Side-chain swaps in a nanobody modelled against a PTS IIA subunit

A loop histidine, flanked by nonpolar side chains, marks a site on the mannitol/fructose-specific PTS transporter subunit IIA of Lactobacillaceae, the target of a 126-residue nanobody. Nothing here is measured in a laboratory: structures and effects alike are computed predictions.

The target sequence is: MEKVSINKNLVFRNLDFKSNSEAESFIADKLFEQGYVKQGYKDALLEREKQFPTGLPSSAPAIAIPHANADLVNKTTLAVVTLNKPITFKNMGAVNDDINVQIIIALVIAEPHSQVEILQKVVGIVQNEKLRQKIMEAESNQELINLLQDVIN

The starting nanobody is: QVQLQESGGGLVQPGGSLRLSCAASGFLFPLYSMYWVRQAPEKGLEWVSTIEGLYGYIYYKDSVKGRFTVSRDNAKNTLYLQMNSLKPEDAAQYYCAKSKLVDPEDPPSIDNIDYRGQGTQVTVSS

This is the structural model for those sequences.
């Protein structure tokens, strides 16, 4: 069973951003600094969000799953941001609709086959409002990681 | 609950064209690979085409490659199949199908399907 690795240094709780572009730029910088992505990833992430938005409809708190081309990724991981205040993403399945997102889970996928476990995790989180509330209430990065690891199985 | 509804089938002459549509609801359509499969009388279910959700990779059965084009519109939760240069061997009931979230294999397998619609009939006659 392939394990999804969640690095404590890619978990950022209770941040404030003005826009999805600002949040994604921050995430892309952290991923690049830590060697997970190649040069050009930030621009690709931001451009992809414009063309193929990643907000997912659910009860609050809602999530977004920004991602970019696998050829710009060195190693598969997740990067997680929780927000004090929601920011707007467009709905992945209805691009003109707004989603008020408080949880951002960047999907950093190096190989297409890695996406299965990650997508199962995403669907599990979207379907579980109590889990999303616990994620927002987490008091440490390790607690948040533990919550996400339970969804994998 | 998952619903898939195909439309656009009909009667055409060999060499003609049809465009199939499939309206989807009840699941996070953008995340799932979608399939076109078909069944001719007295035949088993046959894979035709797949389009992945996340990155949109497209796969075709060899016999339709260059003649059929699959596409999806995630904003409308709709899957399409443009069928050109139709041959008598293409006549079948065509089904839109939703995959499980499984590791994509090459070629895609009909064993990965968990829901399909009721189908739309394509008839090709001289």
């Amino acid at each position: 069973m392939e394990k999804v690795s969640i690095n404590k240094n890619l978990v950022f709780r209770n941040l404030d951003f003005k826009s999805n572009s600002e949040a994604e730029s921050f995430i892309a910088d952290k991923l690049f600094e830590q060697g997970y992505v190649k040069q050009g990833y930030k621009d690709a992430l931001l451009e992809r969000e414009k063309q193929f938005p990643t907000g997912l409809p659910s009860s609050a708190p809602a999530i977004a799953i920004p991602h970019a081309n696998a050829d710009l990724v060195n190693k598969t991981t997740l990067a997680v941001v929780t927000l004090n205040k929601p920011i707007t993403f467009k709905n992945m399945g209805a691009v003109n609709d707004d989603i008020n997102v408080q949880i951002i889970i960047a999907l950093v996928i190096a190989e297409p086959h890695s996406q299965v476990e990650i997508l199962q995790k995403v669907v599990g989180i979207v379907q579980n409002e109590k889990l999303r509330q616990k994620i927002m209430e987490a008091e440490s990065n390790q607690e948040l990681i533990n919550l996400l690891q339970d969804v994998i199985n | 609950q998952v619903q898939l509804q195909e439309s656009g089938g009909g009667l055409v002459q060999p060499g003609g064209s049809l465009r199939l549509s499939c309206a989807a609801s009840g699941f996070l359509f953008p995340l799932y690979s979608m399939y076109w499969v078909r069944q001719a009388p007295e035949k088993g279910l046959e894979w035709v085409s797949t389009i992945e959700g996340l990155y949109g990779y497209i796969y075709y059965k060899d016999s339709v490659k260059g003649r059929f084009t699959v596409s999806r519109d995630n904003a409308k939760n709709t899957l399409y199949l443009q069928m050109n240069s139709l041959k008598p061997e293409d006549a079948a009931q065509y089904y839109c199908a939703k995959s499980k979230l499984v590791d994509p294999e090459d070629p895609p397998s009909i064993d990965n399907i968990d829901y399909r619609g009721q189908g739309t009939q394509v008839t090709v006659s001289s």

Numbering is sequential along each chain, without an antibody scheme. The histidine, target His67, initially meets Leu54 and Tyr55 of the binder's CDR2. CDR1 lies against target Met92 and Val126, and CDR3 against target His113, Val116, Leu119 and Gln120. Each mutant is made from the best design so far, called the template.

After L28W+L54Y, the interface is predicted to be far less stable. In the template, Leu28 rests on target Val126, while Leu54 fits against target His67, Gln115 and Leu119. The larger aromatic rings may crowd these spots, but the mutant cannot be placed reliably, and neither swap can be singled out.

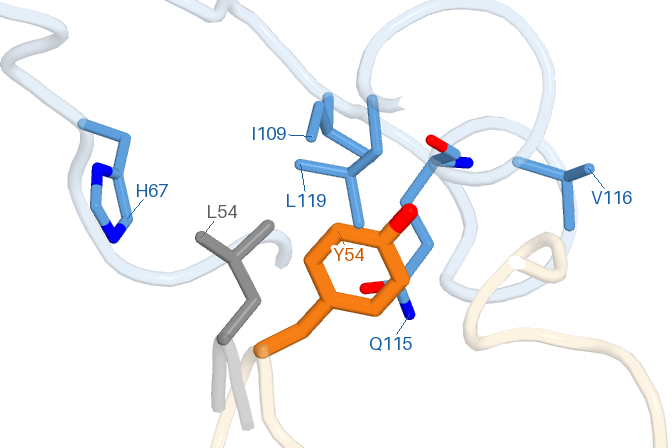
L54Y laid onto the template's pose near target His67, Gln115 and Leu119, with the old side chain gray, the new one orange and target residues blue. Each close-up shows one of several predicted models, with close polar atoms joined by dashes; the text goes by what most predictions agree on, which may be fewer bonds.

For L31P+Y55H+P104S, the predicted outcome is a large loss of affinity. Binder Tyr55 normally lies against target His67 and Ile109 and hydrogen-bonds to the Ala68 backbone, while binder Pro104 meets target His113. No dependable pose emerges. A shorter ring at 55, a constrained CDR1 backbone or a looser CDR3 could each contribute.

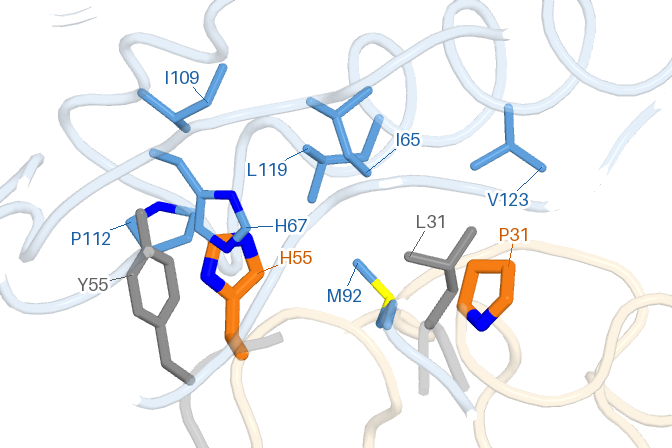
Y55H and L31P with target His67, Met92, Ile109 and Val123.

Should P30A+E52D+L101G be adopted, the target is expected to be held about equally tightly, so the template stays. Binder Ala30 keeps proline's contact with target Met92, Asp52 has no steady partner, and Gly101 gives up leucine's packing against target Leu119 and Gln120. The pose shifts, and new CDR2 contacts with target His67, Pro112 and His113 may compensate.

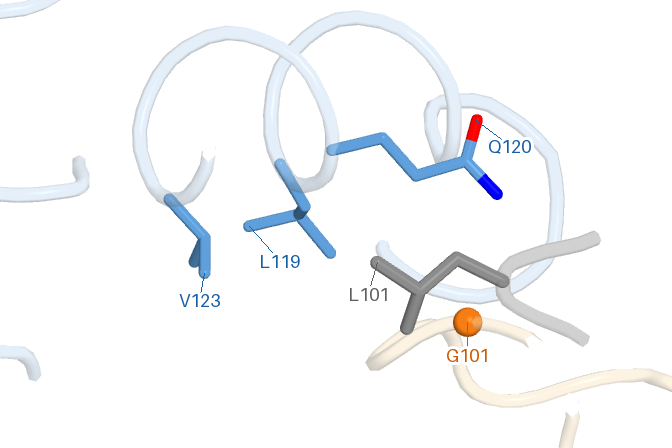
L101G beside target Leu119, Gln120 and Val123.

Against the target, the P30T mutant is predicted to perform worse than the template. Pro30 in CDR1 sits on target Met92, and with threonine the binding geometry becomes uncertain. A branched, partly polar side chain may suit the methionine less well than a compact nonpolar one.

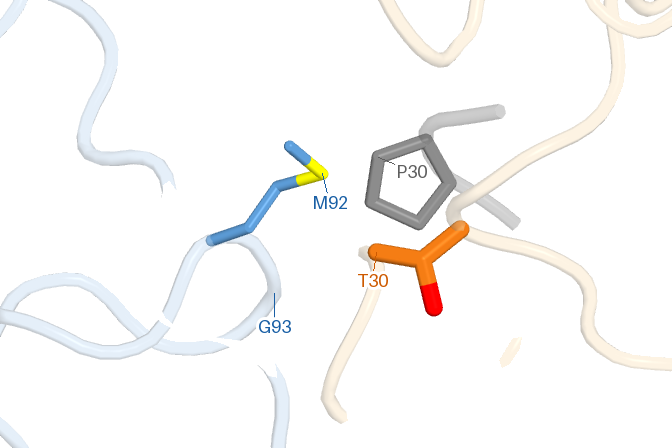
P30T beside target Met92 and Gly93.

With Y55N, predicted binding moves downward. Asparagine is probably too short and polar to replace the ring that covers target His67 and Ile109, although the modelled complex is too uncertain to show where it goes.

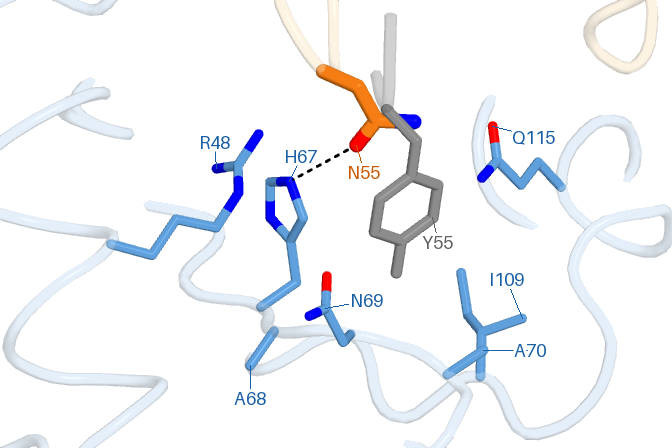
Y55N near target His67, Ala68 and Ile109.

The mutant L28F+Y55F+L101G is computed to be roughly affinity-preserving and is not carried forward. In a shifted pose, binder residue 28 leaves target Val126 for Leu56, Pro57, Met92 and Gly93. Binder Phe55 loses the hydrogen bond to target Ala68 but adds Pro112 and Leu119 to its partners. The wider aromatic packing may offset the side chain lost at binder position 101.

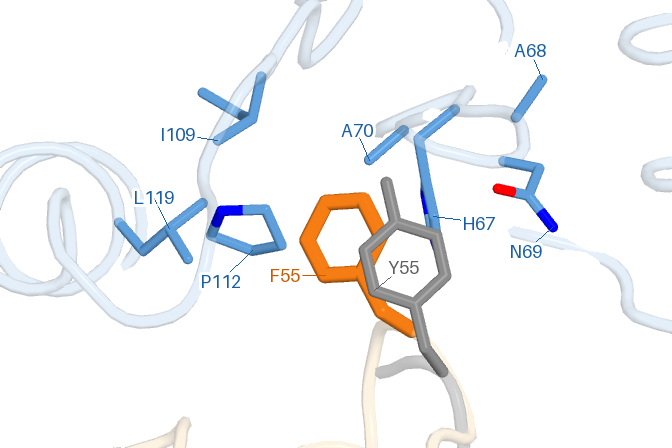
Y55F among target His67, Ile109, Pro112 and Leu119.

The modelled interface after P30V+E52Q+V102Y is plausibly less stable. In the template, Pro30 contacts target Met92, whereas Glu52 and Val102 only graze target Gln115 and Val116, respectively. Branching at 30 or bulk at 102 could be responsible, but without a trustworthy pose the cause remains open.

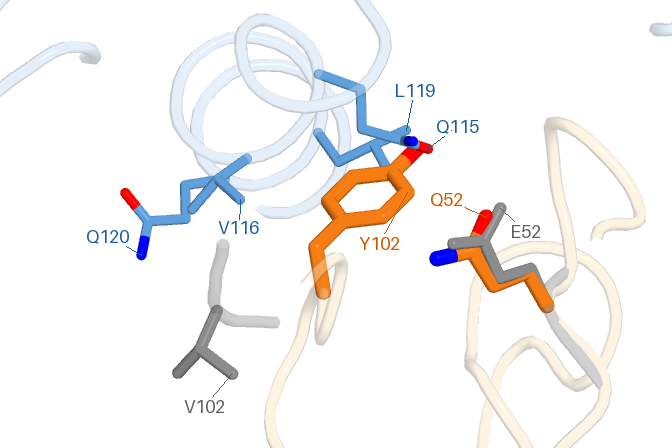
V102Y and E52Q laid onto the template's pose near target Gln115, Val116 and Gln120.

For Y55F+Y57K, the prediction is a gain of affinity, and this mutant becomes the template. Binder Phe55 stays on target His67 and Ile109 and adds Gln115, suggesting that the ring matters more than its hydroxyl. Binder Lys57 makes no lasting contact, where tyrosine brushed target Pro112. CDR3 also gains contacts with target Gln115 and Pro112. The two swaps' contributions cannot be separated.

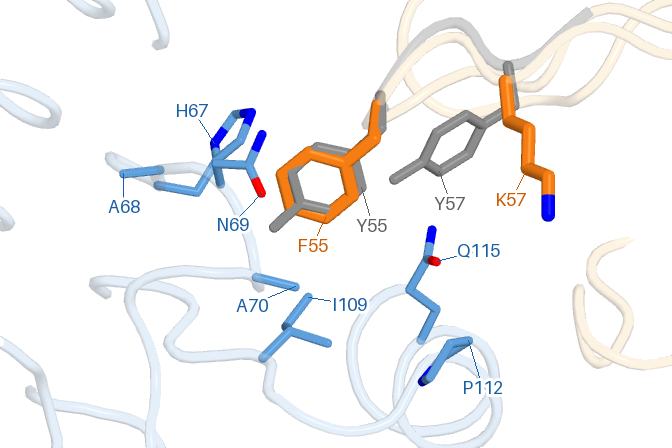
Y55F and Y57K with target His67, Ile109, Pro112 and Gln115.

Should L28F be adopted, the target is expected to be held far more weakly. Binder Leu28 now lies on the helical target residues Val123 and Val126, and phenylalanine leaves no convincing pose. The same swap was tolerated in L28F+Y55F+L101G, so room for the ring may depend on the other residues and the shifted pose of that mutant.

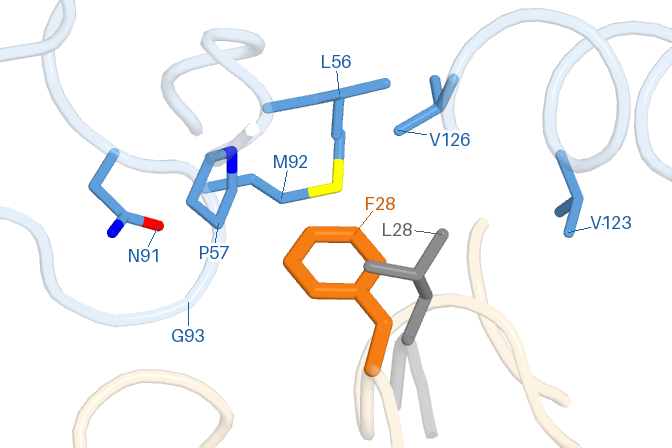
L28F with target Pro57, Met92, Val123 and Val126.

The L31A+F55L+L101H mutant is predicted to perform far worse than the template. It shortens a lightly contacting CDR1 leucine, takes the aromatic ring away from target His67 and Ile109, and puts a polar ring where leucine meets target Leu119 and Gln120. Reduced nonpolar packing is a reasonable guess, though the new contacts are unresolved.

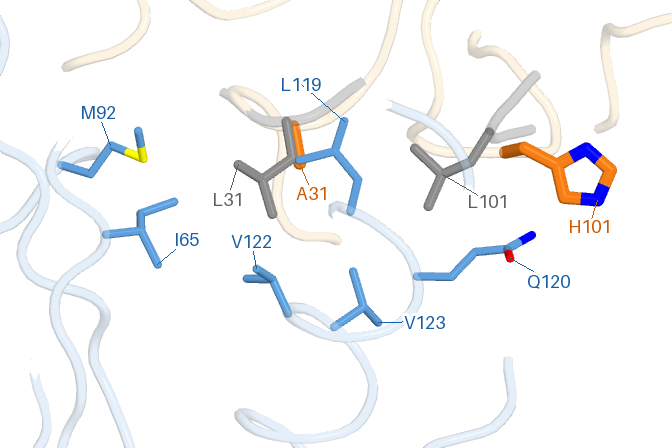
L31A and L101H laid onto the template's pose near target Met92, Leu119 and Gln120.

With V102P, the direction of predicted binding is downward. Binder Val102 only skims target Val116, whereas proline reaches target Val123 in a shifted pose. Meanwhile binder Leu54 leaves target Leu119 and binder Phe55 leaves target Gln115. Proline restricts the backbone and removes its amide hydrogen, which may cost more than the new contacts return.

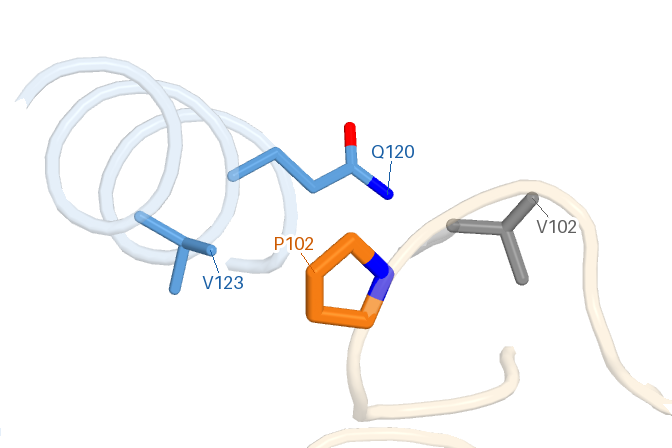
V102P near target Gln120 and Val123, with the old binder laid onto the new pose.

The mutant K57Y+D103V+E105T is computed to be affinity-enhancing and becomes the template. Binder Asp103 touched target His113, but valine settles against target Pro112, Val116 and Leu119, a nonpolar patch that should suit it better than a carboxylate. The restored binder Tyr57 meets target Pro112, which binder residue 105 releases as threonine. The pose also shifts, so this comparison alone cannot assign the gain.

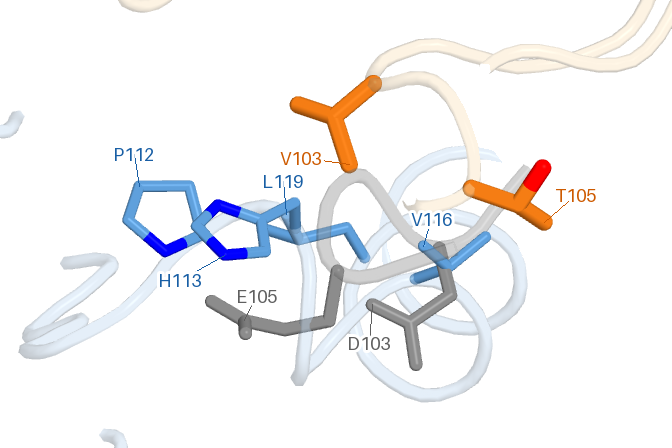
D103V and E105T near target Pro112, Val116 and Leu119, with the old binder laid onto the new pose.

After F55L+V102F+P104W, the interface is expected to be much less stable. The template's Phe55 now contacts target His67, Ile109, Pro112 and Leu119, its Val102 meets target Val123, and its Pro104 is peripheral. Leucine may underfill the ring's place while the new aromatics crowd CDR3, but no reliable structure is available to confirm either idea.

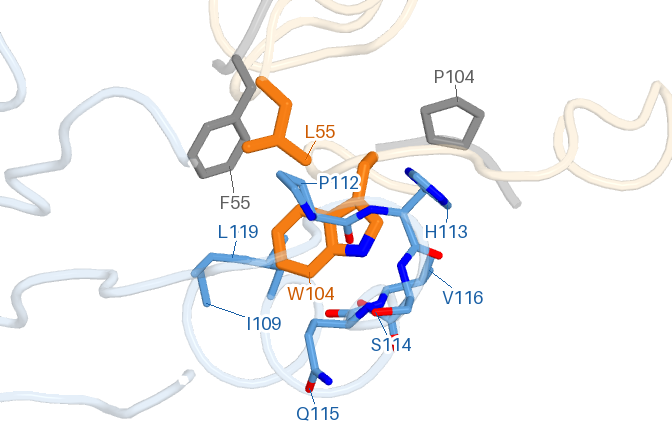
F55L and P104W laid onto the template's pose near target Ile109, Pro112 and His113.

For L28I+L54D, the predicted outcome is a large loss of affinity. Binder Asp54 forms a salt bridge with target Arg48 and a hydrogen bond to His67, but gives up leucine's packing against target Ile65, His67 and Met92. Binder Ile28 keeps target Pro57 and loses Met92. The polar bonds may not repay the lost packing and the cost of stripping water from a charge.

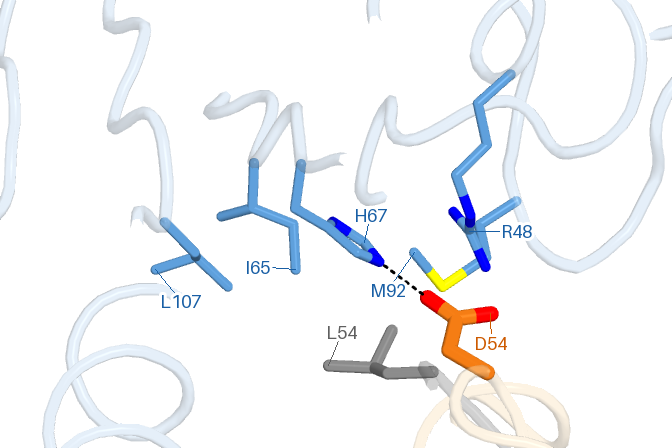
L54D among target Arg48, Ile65, His67 and Met92.

Should P30I+L31V+V102H be adopted, the target is predicted to be held much more weakly. Binder Ile30 adds target Leu56, but the shorter Val31 loses target Met92, and His102 lacks valine's backbone hydrogen bond to target Gln120. The shifted pose also pulls binder Leu54 off target Ile65, His67 and Met92, suggesting that extra CDR1 contact comes at the expense of CDR2.

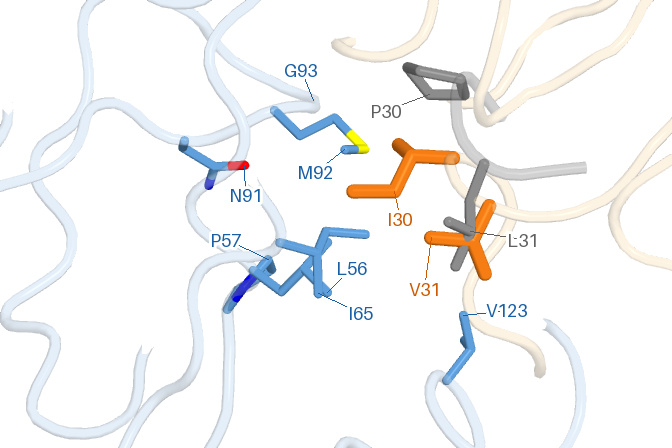
P30I and L31V with target Leu56, Met92, Gly93 and Val123.

Against the target, V103D is modelled as performing far worse than the template. The aspartate abandons target Pro112, Val116 and Leu119 for His113, and several contacts of the earlier pose return. This reversal isolates one swap from K57Y+D103V+E105T, supporting the inference that valine on the nonpolar patch is important to that gain.

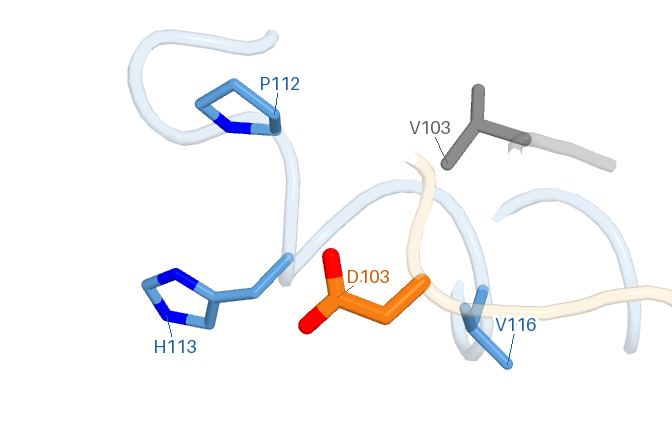
V103D near target Pro112, His113 and Val116, with the old binder laid onto the new pose.

With V102S, predicted binding moves sharply downward. Serine keeps the backbone hydrogen bond to target Gln120 but loses valine's contact with target Val123, and binder Leu54 and Tyr57 shed packing too. The hydrogen bond alone appears insufficient, and a nonpolar side chain may help seat the loop against the helix.

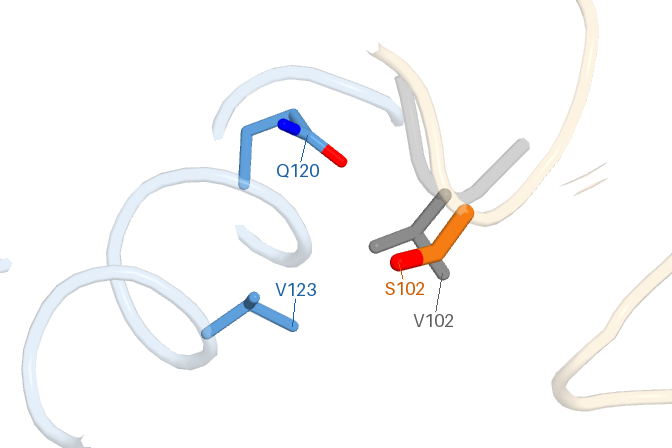
V102S beside target Gln120 and Val123.

The F55W mutant is computed to be affinity-enhancing and is kept. Tryptophan retains phenylalanine's contacts with target His67, Ile109, Pro112 and Leu119, reaches Leu107, and hydrogen-bonds to the Ala68 backbone. The indole seems to combine a broader nonpolar face with a donor like the one tyrosine supplied, a pairing that asparagine and leucine cannot offer.

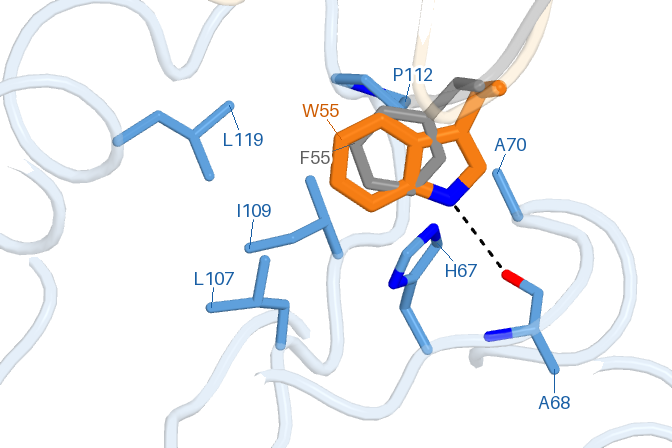
F55W among target His67, Ala68, Leu107, Ile109 and Pro112.

This mutant is the best design overall. It differs from the start by Y55W+D103V+E105T and is predicted to bind far better, with a confidently modelled interface.

Its sequence is: QVQLQESGGGLVQPGGSLRLSCAASGFLFPLYSMYWVRQAPEKGLEWVSTIEGLWGYIYYKDSVKGRFTVSRDNAKNTLYLQMNSLKPEDAAQYYCAKSKLVVPTDPPSIDNIDYRGQGTQVTVSS

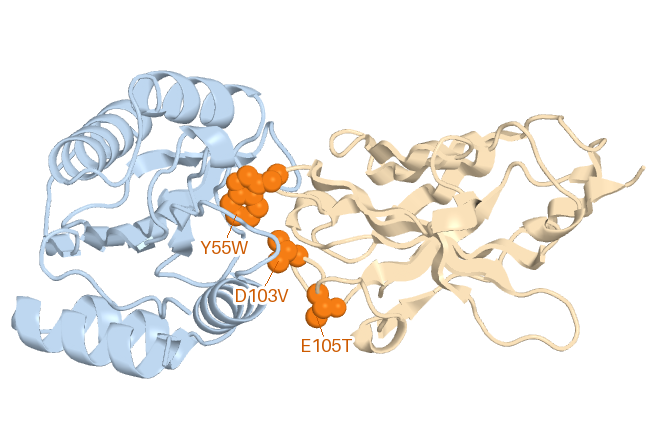
The whole final complex, with the target pale blue, the binder pale orange and side chains that differ from the start as orange spheres.

The predictions favor a large aromatic at binder position 55, best of all tryptophan, which covers target His67 and Ile109 while bonding to the Ala68 backbone. In CDR3 they favor valine at 103 on target Pro112, Val116 and Leu119, and valine at 102, with its side chain on the helix and its backbone bonded to target Gln120. Binder Leu54 supplies packing and backbone hydrogen bonds to target Arg48 and His67, though it is never swapped alone. Binder Leu28 and Pro30 add compact nonpolar contacts around target Met92. The predictions disfavor asparagine at 55, aspartate at 103, serine or proline at 102 and threonine at 30. Less certainly, they discourage bulky rings at 28 and trading the packing of Leu54 for a salt bridge.